The target is a CueP family metal-binding protein from Actinomycetes.

Target sequence: MDGVDMVDYLDRLPKADRPQTIIASVRANEVLLADAESGDEKLVDLPDDQFYLSFAPYVSQTHDCFYHSLTTCVGEIQNEDVDVQIVSSDGEVLVDETMTMYDNGFVGVWLPADIEATLTVEYDGKTGTAEIATGEQDPTCLTTLQVS

Starting minibinder: QSYYYYYYYLRQRIRIIYRELKKALPDLTREELLARLKKLVRETGFDPLLVYQAINSFEGSLIREAKRQ

Predicted structure:
Amino acid sequence: MDGVDMVDYLDRLPKADRPQTIIASVRANEVLLADAESGDEKLVDLPDDQFYLSFAPYVSQTHDCFYHSLTTCVGEIQNEDVDVQIVSSDGEVLVDETMTMYDNGFVGVWLPADIEATLTVEYDGKTGTAEIATGEQDPTCLTTLQVS
Amino acid sequence: QSYYYYYYYLRQRIRIIYRELKKALPDLTREELLARLKKLVRETGFDPLLVYQAINSFEGSLIREAKRQ
């Protein structure tokens, strides 16, 4: 299973089906797999030209997050539709669709690496906007976007 | 009791332990200090997945601070 397939598979798992002892942290160019009991770590490569951004819009509660954990991160809005727009700094519309929030309360998208963009989310008549970037040191996890 | 309350408790404890490790071992890199932190916290009896998630988030805060400087 390559890194892209791993990210897509794991992030879409229902919470009840998640591996009980593995953390899978998404970084710009790799997935860090860690056995939380032994401390053993392994790296799985991701493509240089793509960036997985996972975001969890929230109404009332959130948590700090920088690297999205495919197996442990949990957001507030689960299994509900949200409208998502991502527009690059040069004006290209990268995403403009209704997405169903995963069971974990996140949704993820593959974006071009090394860009800046604006993310807008609408949920239940509420809206929120955040600036995002897809560079090597940028967070893969966005939990600070409140809809109001 | 709630996920968010327990999680933020772990984050605060992790920050404290990291500061003590940095004072004791000032020549270690951030990566080396975080490796030591992971080892120490696994022995605490807390849920290992939540501990590792909290360390993962704390690592991100250190990266954000470094970028501002």
């Amino acid at each position: 299973m390559d890194g892209v397939d791993m990210v897509d598979y794991l992030d879409r798992l229902p919470k009840a089906d998640r591996p009980q002892t593995i953390i899978a942290s998404v970084r710009a160019n790799e997935v860090l797999l860690a056995d939380a009991e032994s401390g053993d770590e392994k790296l799985v490569d991701l493509p240089d030209d793509q960036f997985y951004l996972s975001f969890a819009p929230y109404v009332s509660q959130t948590h700090d997050c920088f690297y999205h954990s495919l197996t442990t991160c949990v957001g507030e809005i689960q299994n509900e539709d949200v409208d998502v727009q991502i527009v690059s700094s040069d004006g290209e519309v990268l995403v403009d669709e209704t997405m169903t929030m995963y069971d974990n309360g996140f949704v993820g998208v593959w974006l071009p690496a090394d860009i800046e963009a604006t993310l807008t989310v609408e949920y239940d008549g509420k809206t929120g906007t955040a600036e995002i970037a897809t560079g090597e040191q940028d967070p893969t996890c966005l939990t600070t976007l409140q809809v109001s | 009791q709630s996920y968010y309350y327990y999680y933020y408790y772990l984050r605060q404890r992790i920050r404290i332990i990291y500061r003590e490790l940095k004072k004791a071992l000032p020549d270690l890199t951030r990566e080396e200090l975080l490796a030591r932190l992971k080892k120490l916290v696994r022995e605490t009896g807390f849920d290992p997945l939540l501990v590792y998630q909290a360390i993962n988030s704390f690592e991100g805060s250190l990266i954000r601070e470094a970028k501002r400087q």

Every structure described here, and every gain, loss or tie, is a computed prediction rather than a measurement.

Problem: In the binder's first helix, Y4 rests against target loop residues Q61, T62 and H63. What happens when Y4F removes its hydroxyl?

Solution: By the model, the mutant is far more likely to bind, and it becomes the template for further substitutions. F4 keeps target Q61 and T62 and trades H63 for V74 and G75, while binder Y3 gains a hydrogen bond to target H63. The less polar ring probably settles more easily beside the valine.

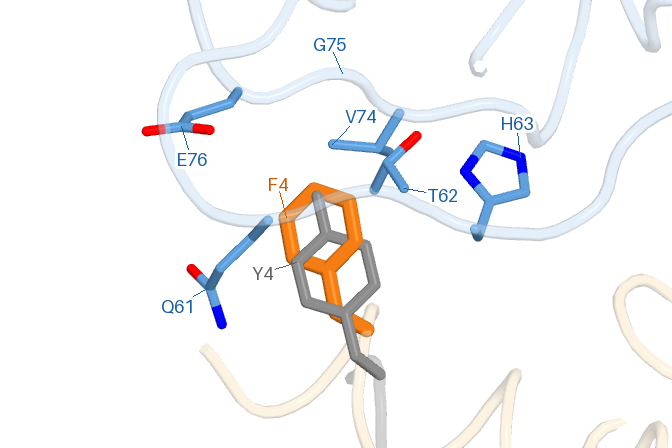
Y4F, with the old side chain in gray, the new one in orange, and target Q61–H63 and V74–E76 in blue. The close-ups each come from a single predicted structure, whose polar contacts are dashed; a bond that most other predictions lack is treated as absent in the text.

Problem: In helix 3, binder L49 nestles among target Q20–I23, A36 and T72, binder N56 grazes the surface around target S25, and binder E59 pairs with target R27. How does L49D/N56S/E59D fare?

Solution: Binding becomes less likely in the model, so the template stays. The binder sits differently, and none of the new residues holds a steady contact. Lost hydrophobic packing and the lost salt bridge may both contribute.

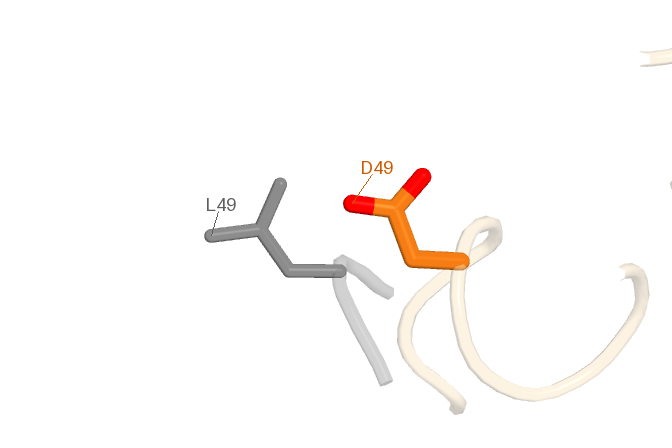
L49D, with the old binder laid onto the new pose and no target residue near enough to draw.

Problem: Binder K38 forms a salt bridge with target E41, while binder S57 and S61 only brush the target's D64–F66 loop. What does K38L/S57T/S61R do?

Solution: The model finds this mutant more likely to bind, and all three substitutions enter the template. T57 lies against target C65 and F66. R61 forms a salt bridge with target D64, hydrogen-bonds to the C65 backbone and leans on F66. L38 makes only glancing contact, so a better grip on the loop is the plausible gain, though no substitution is tested alone.

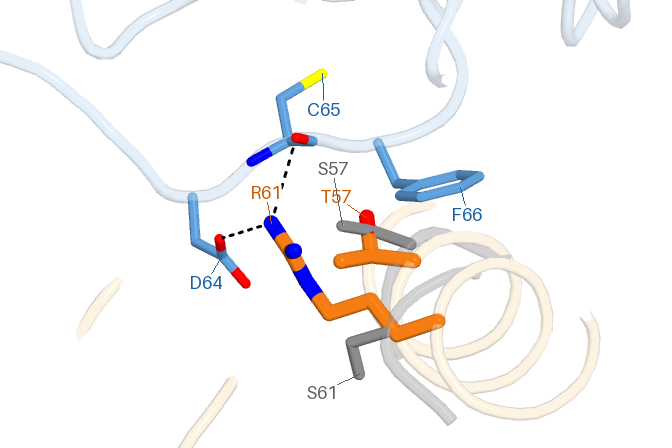
S57T and S61R beside target D64, C65 and F66.

Problem: Binder Y3 lays its ring against target H63 and V74. What follows from Y3V?

Solution: Predicted binding is far less likely, and Y3 stays. The model cannot place the mutant on the target with confidence. A short, branched valine presumably cannot span the surface that tyrosine covers.

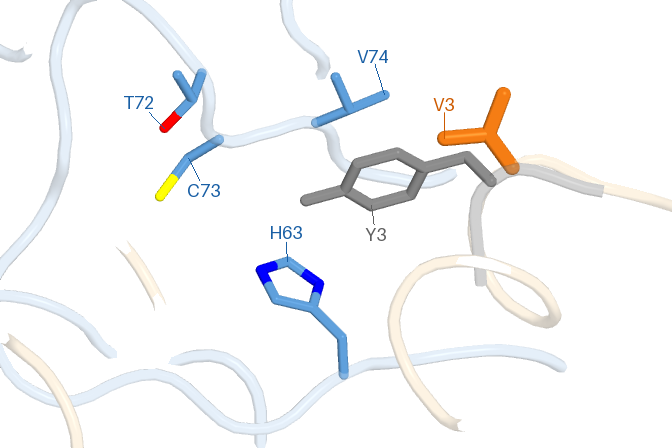
Y3V with target H63, T72, C73 and V74.

Problem: Binder F4 contacts target Q61, T62 and V74–E76, binder R11 pairs with target D64, and binder Q53 hydrogen-bonds to target H63 and T72. What is the effect of F4L/R11K/Q53E?

Solution: This mutant is much less likely to bind, by the model, and is dropped. L4 reaches only target V74, K11 exchanges the salt bridge for a hydrogen bond to the target's D64 backbone, and E53 still bonds to target T72. Losing the ring's broad contact is one likely cost, but the other substitutions may matter too.

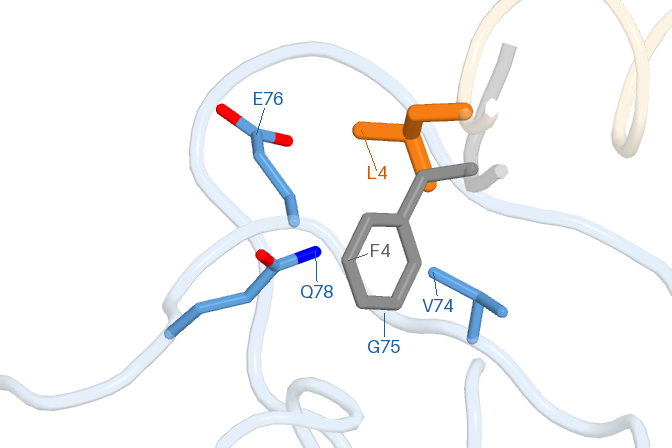
F4L near target V74, G75, E76 and Q78, with the old binder laid onto the new pose.

Problem: Binder F4 spans the target loops around T62 and V74, binder R42 bonds with target E37, and binder G60 skims target F66 and Y67. What about F4S/R42N/G60V?

Solution: The modelled chance of binding falls sharply, leaving the template unchanged. No reliable pose emerges. Serine removes the ring, asparagine removes a charge and valine adds bulk near the target, and any of these could be responsible.

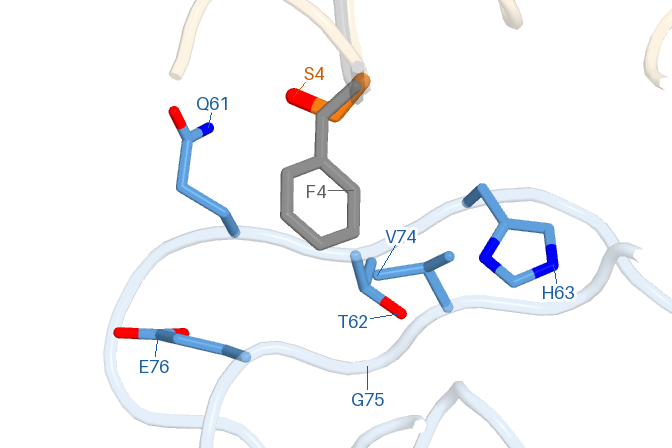
F4S, laid onto the template's pose, with target Q61–H63 and V74–E76.

Problem: Binder Y3 touches target H63 and V74, binder R42 pairs with target E37, and binder L50 meets target T72. Where does Y3F/R42A/L50V lead?

Solution: It gives a mutant that the model considers far less likely to bind, so nothing is kept. Its placement is too uncertain to read contacts from. Each substitution trims an interface side chain, so the loss cannot be pinned on the tyrosine hydroxyl alone.

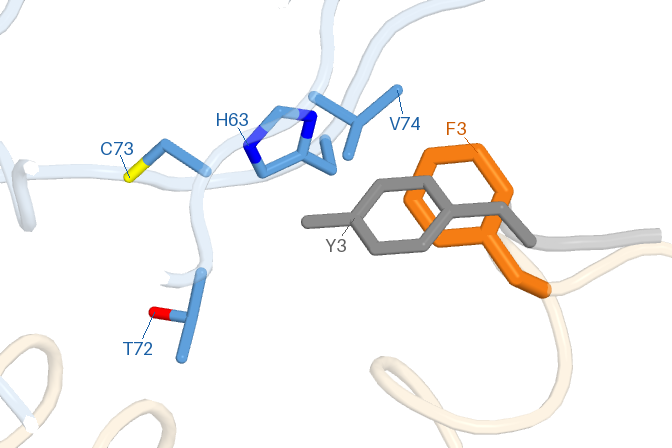
Y3F alongside target H63 and T72–V74.

Problem: Binder L49 sits among target Q20–I23, A36 and T72. What does L49D do by itself?

Solution: It makes binding far less likely in the model, and leucine is retained. No convincing complex is predicted. Aspartate probably pays heavily for shedding water beside the target's nonpolar I23 and A36.

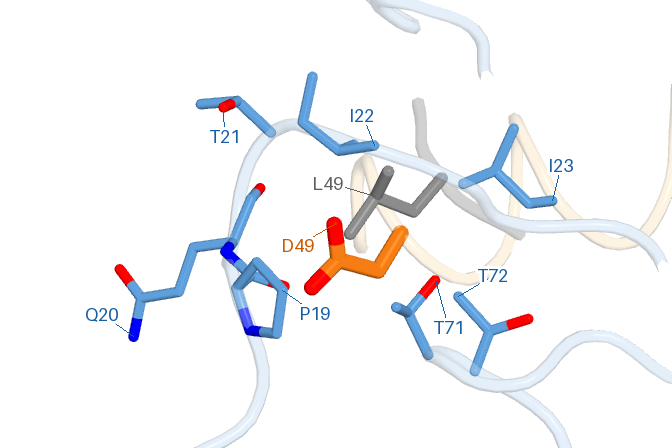
L49D, laid onto the template's pose, with target P19–I23, T71 and T72.

Problem: Binder F4 contacts target Q61, T62 and V74–E76, while binder T57 and R61 hold the target's D64–F66 loop. How does F4Y/T57N/R61S compare?

Solution: The model rates it less likely to bind, and the template stands. Y4 hydrogen-bonds to the target backbone at V74 and E76, as N57 does at F66 and Y67. However, S61 loses the salt bridge to target D64, and binder K67 replaces R64 as the partner of target D138. The new hydrogen bonds apparently do not repay what is lost.

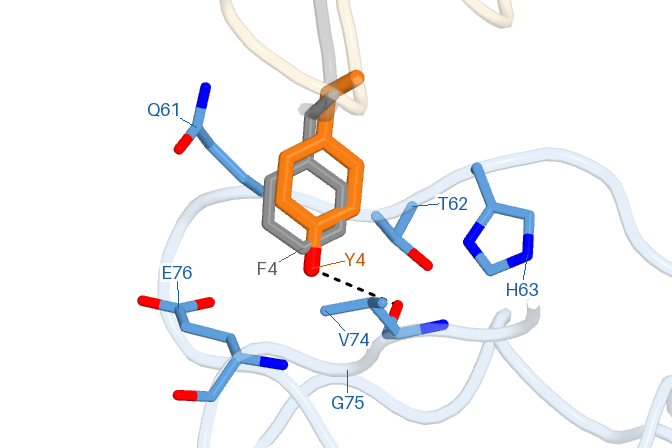
F4Y amid target Q61–H63 and V74–E76.

Problem: Binder R64 rests on target F66 and forms a salt bridge with target D138. Does R64H change anything?

Solution: The mutant is about as likely to bind, by the model, and R64 stays. H64 keeps the contact with target F66 but not the salt bridge, which suggests that this charge pair adds little.

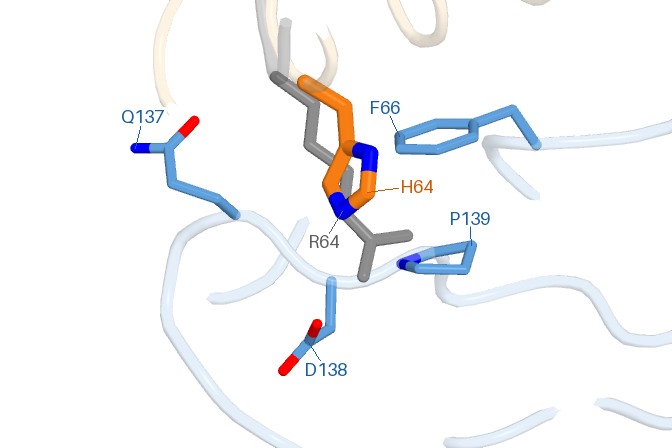
R64H with target F66, Q137, D138 and P139.

Problem: Binder L49 reaches target Q20–I23, A36 and T72. What happens with L49V, which is shorter but still hydrophobic?

Solution: The predicted likelihood of binding drops steeply, and the substitution is discarded. With no trustworthy pose, the cause is uncertain. Hydrophobicity alone seems insufficient, and valine's branching next to the backbone may suit both the helix and this site poorly.

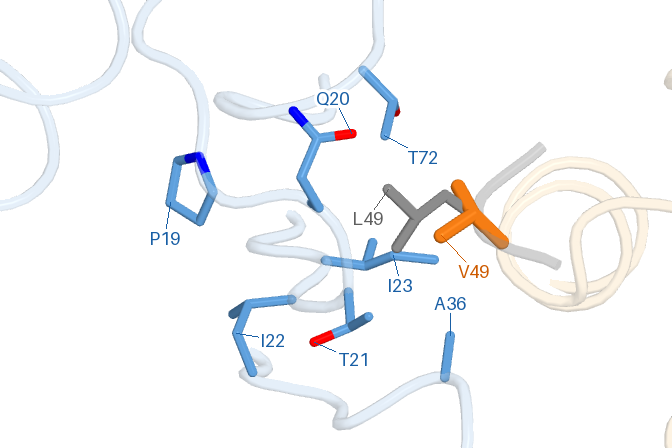
L49V beside target P19–I23, A36 and T72.

Problem: Binder Y52 covers target I23, A34, A36 and E41, and hydrogen-bonds to that glutamate. What comes of Y52V?

Solution: Binding is more likely, according to the model, and V52 joins the template. Valine touches only target I23, but in helix 2, binder L34 now meets target E41 and binder L38 meets target A36. Removing the bulky ring may let that helix settle against the target.

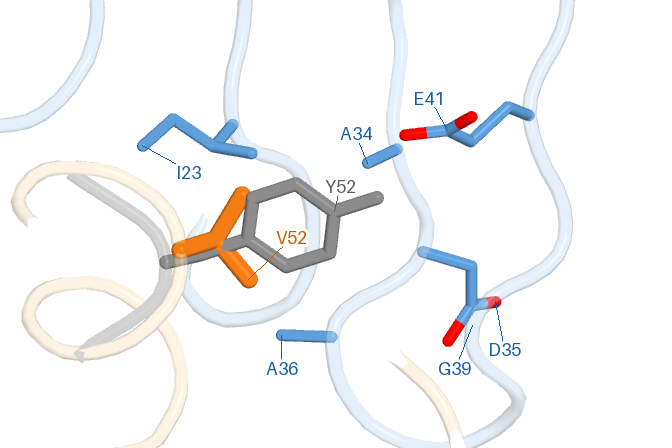
Y52V with target I23, A34–A36, G39 and E41.

Problem: Binder R15 has no steady target contact, binder L49 occupies the patch around target I23, and binder R64 engages target F66 and D138. How does R15K/L49A/R64Y turn out?

Solution: The model sees little change in the likelihood of binding, so the template is kept. K15 makes no steady contact, A49 touches only target I23, and Y64 lies against target F66 and Q137. Binder E31 and R42 gain hydrogen bonds to the target backbone. These gains may offset the lost leucine, or alanine may simply avoid the drawbacks of aspartate and valine.

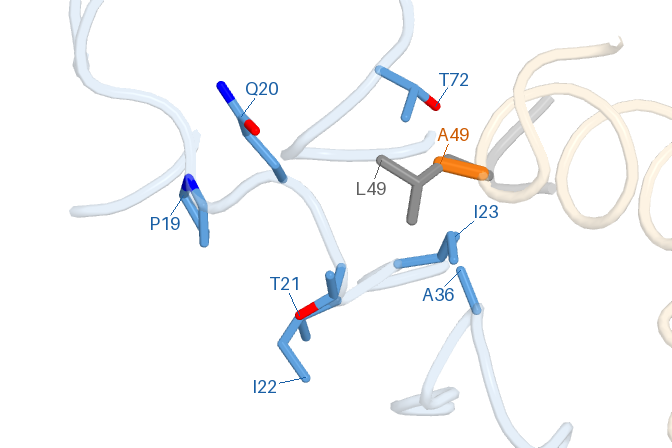
L49A near target P19–I23, A36 and T72.

Problem: Binder V52 touches target I23, binder T57 touches target C65, and binder R64 meets target F66 and D138. What does V52Y/T57N/R64Y bring?

Solution: Modelled binding is about equally likely, and the template carries on. Y52 regains its hydrogen bond to target E41, N57 bonds to the target's F66 and Y67 backbone, and Y64 contacts target F66, Q137 and P139. Meanwhile, binder R30 loses its salt bridge to target E41 and binder L34 its packing there, so gains and losses may cancel.

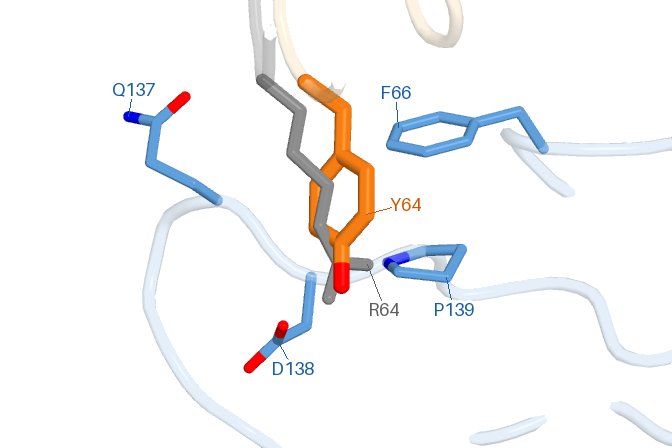
R64Y beside target F66 and Q137–P139.

Problem: Near the end of helix 3, binder K67 leans on target Q137. What is the result of K67R?

Solution: By the model, binding is neither clearly more nor less likely, and lysine stays. Arginine touches the same glutamine, so either long, positive side chain appears to serve.

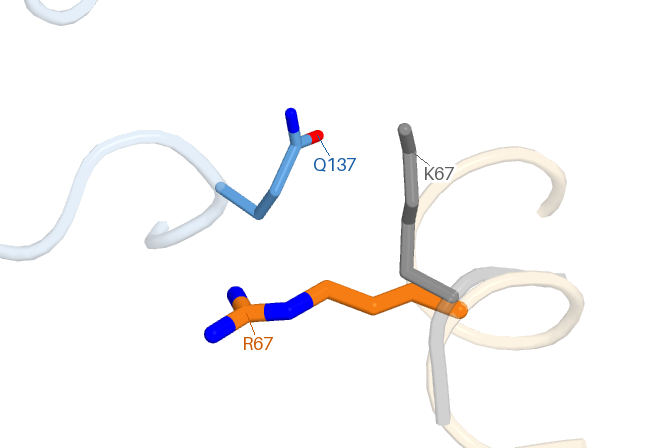
K67R next to target Q137.

Problem: Binder V51, in helix 3, makes no steady contact with the target. Does V51A matter?

Solution: The mutant is far less likely to bind in the model and is set aside. A51 has no steady contact either, yet binder F4 loses target V74 and E76, while binder Y3, Y7 and R42 gain hydrogen bonds to the target backbone. The contacts do not readily explain so large a drop. Perhaps valine supports the packing of the binder's own helices.

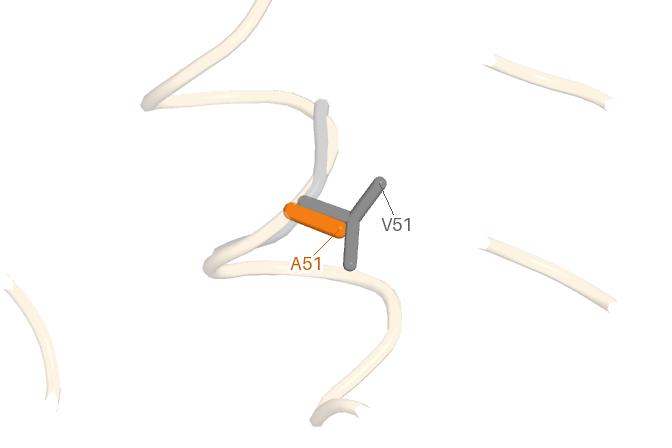
V51A, with no target residue close enough to show.

Problem: Binder F4 lies across target Q61, T62 and V74–E76. How does the site respond to F4Q?

Solution: The model puts binding at much less likely, and F4 remains. It finds no dependable arrangement for the pair. Flexible, polar glutamine is probably a poor stand-in for a flat, nonpolar ring.

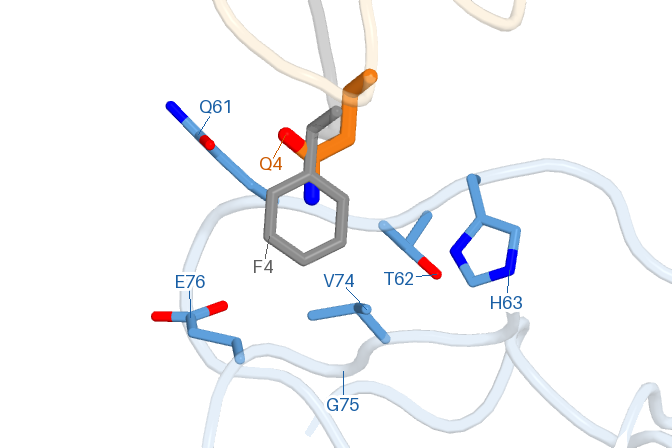
F4Q with target Q61–H63 and V74–E76.

Problem: Binder F4 spans the loops around target T62 and V74, binder R30 pairs with target E41 close to the like-charged target R27, and binder R64 meets target F66 and D138. What happens with F4V/R30K/R64K?

Solution: Binding comes out far less likely in the model, and the mutant is not adopted. Its pose is unresolved. Since position 4 is sensitive in other mutants and position 64 is tolerant, F4V is the leading suspect, though R30K may contribute.

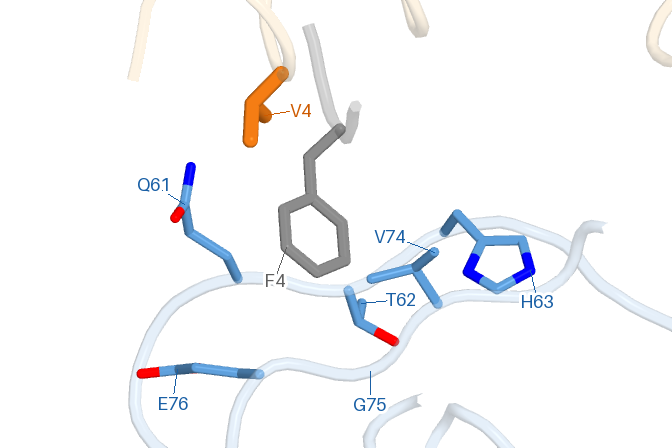
F4V, laid onto the template's pose, among target Q61–H63 and V74–E76.

Problem: Binder Y3 hydrogen-bonds to target H63 and touches C73 and V74, binder E31 grazes target E41, and binder L49 covers the patch around target I23. How does Y3Q/E31R/L49V do?

Solution: The model judges it much less likely to bind, and the template holds. No pose can be trusted. Both L49V and removal of the Y3 ring are costly alone in earlier mutants and plausibly hurt here, while the role of E31R is unknown.

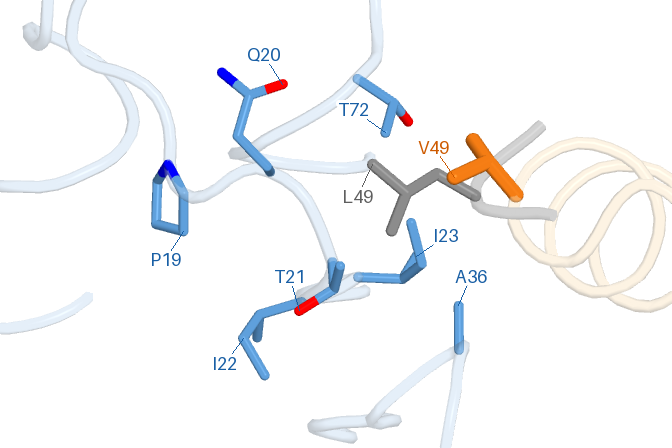
L49V with target P19–I23, A36 and T72.

The best design overall carries Y4F/K38L/Y52V/S57T/S61R and is, by the model, far more likely to bind than the starting minibinder.

Final sequence: QSYFYYYYYLRQRIRIIYRELKKALPDLTREELLARLLKLVRETGFDPLLVVQAINTFEGRLIREAKRQ

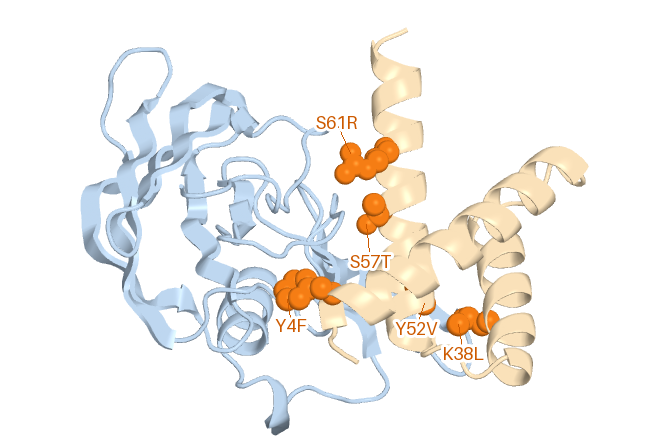
The final complex, with the target in pale blue, the binder in pale orange and the substituted side chains as orange spheres.

The predictions favor a pair of aromatic residues early in the binder's first helix: tyrosine at 3 against target H63, C73 and V74, and phenylalanine at 4 across target Q61, T62 and V74–E76. Every mutant that replaces either fares worse, and at position 4 even tyrosine falls well short.

In helix 3, they favor leucine at 49 on the patch around target I23. Aspartate and valine are best avoided there, although alanine is tolerated in one combination. Valine does better than tyrosine at 52, with binder L34 and L38 meeting the target nearby, and binder V51 is worth keeping despite its lack of steady target contact.

Threonine at 57 and arginine at 61, favored as a group with L38, hold the target's D64–F66 loop through packing, a backbone hydrogen bond and a salt bridge. Binder positions 64 and 67 look more permissive: arginine, histidine or, in combination, tyrosine can cover target F66 from 64, and lysine or arginine serves at 67. Overall, the predictions favor preserving well-fitted packing at 3, 4 and 49 over simply adding hydrogen bonds.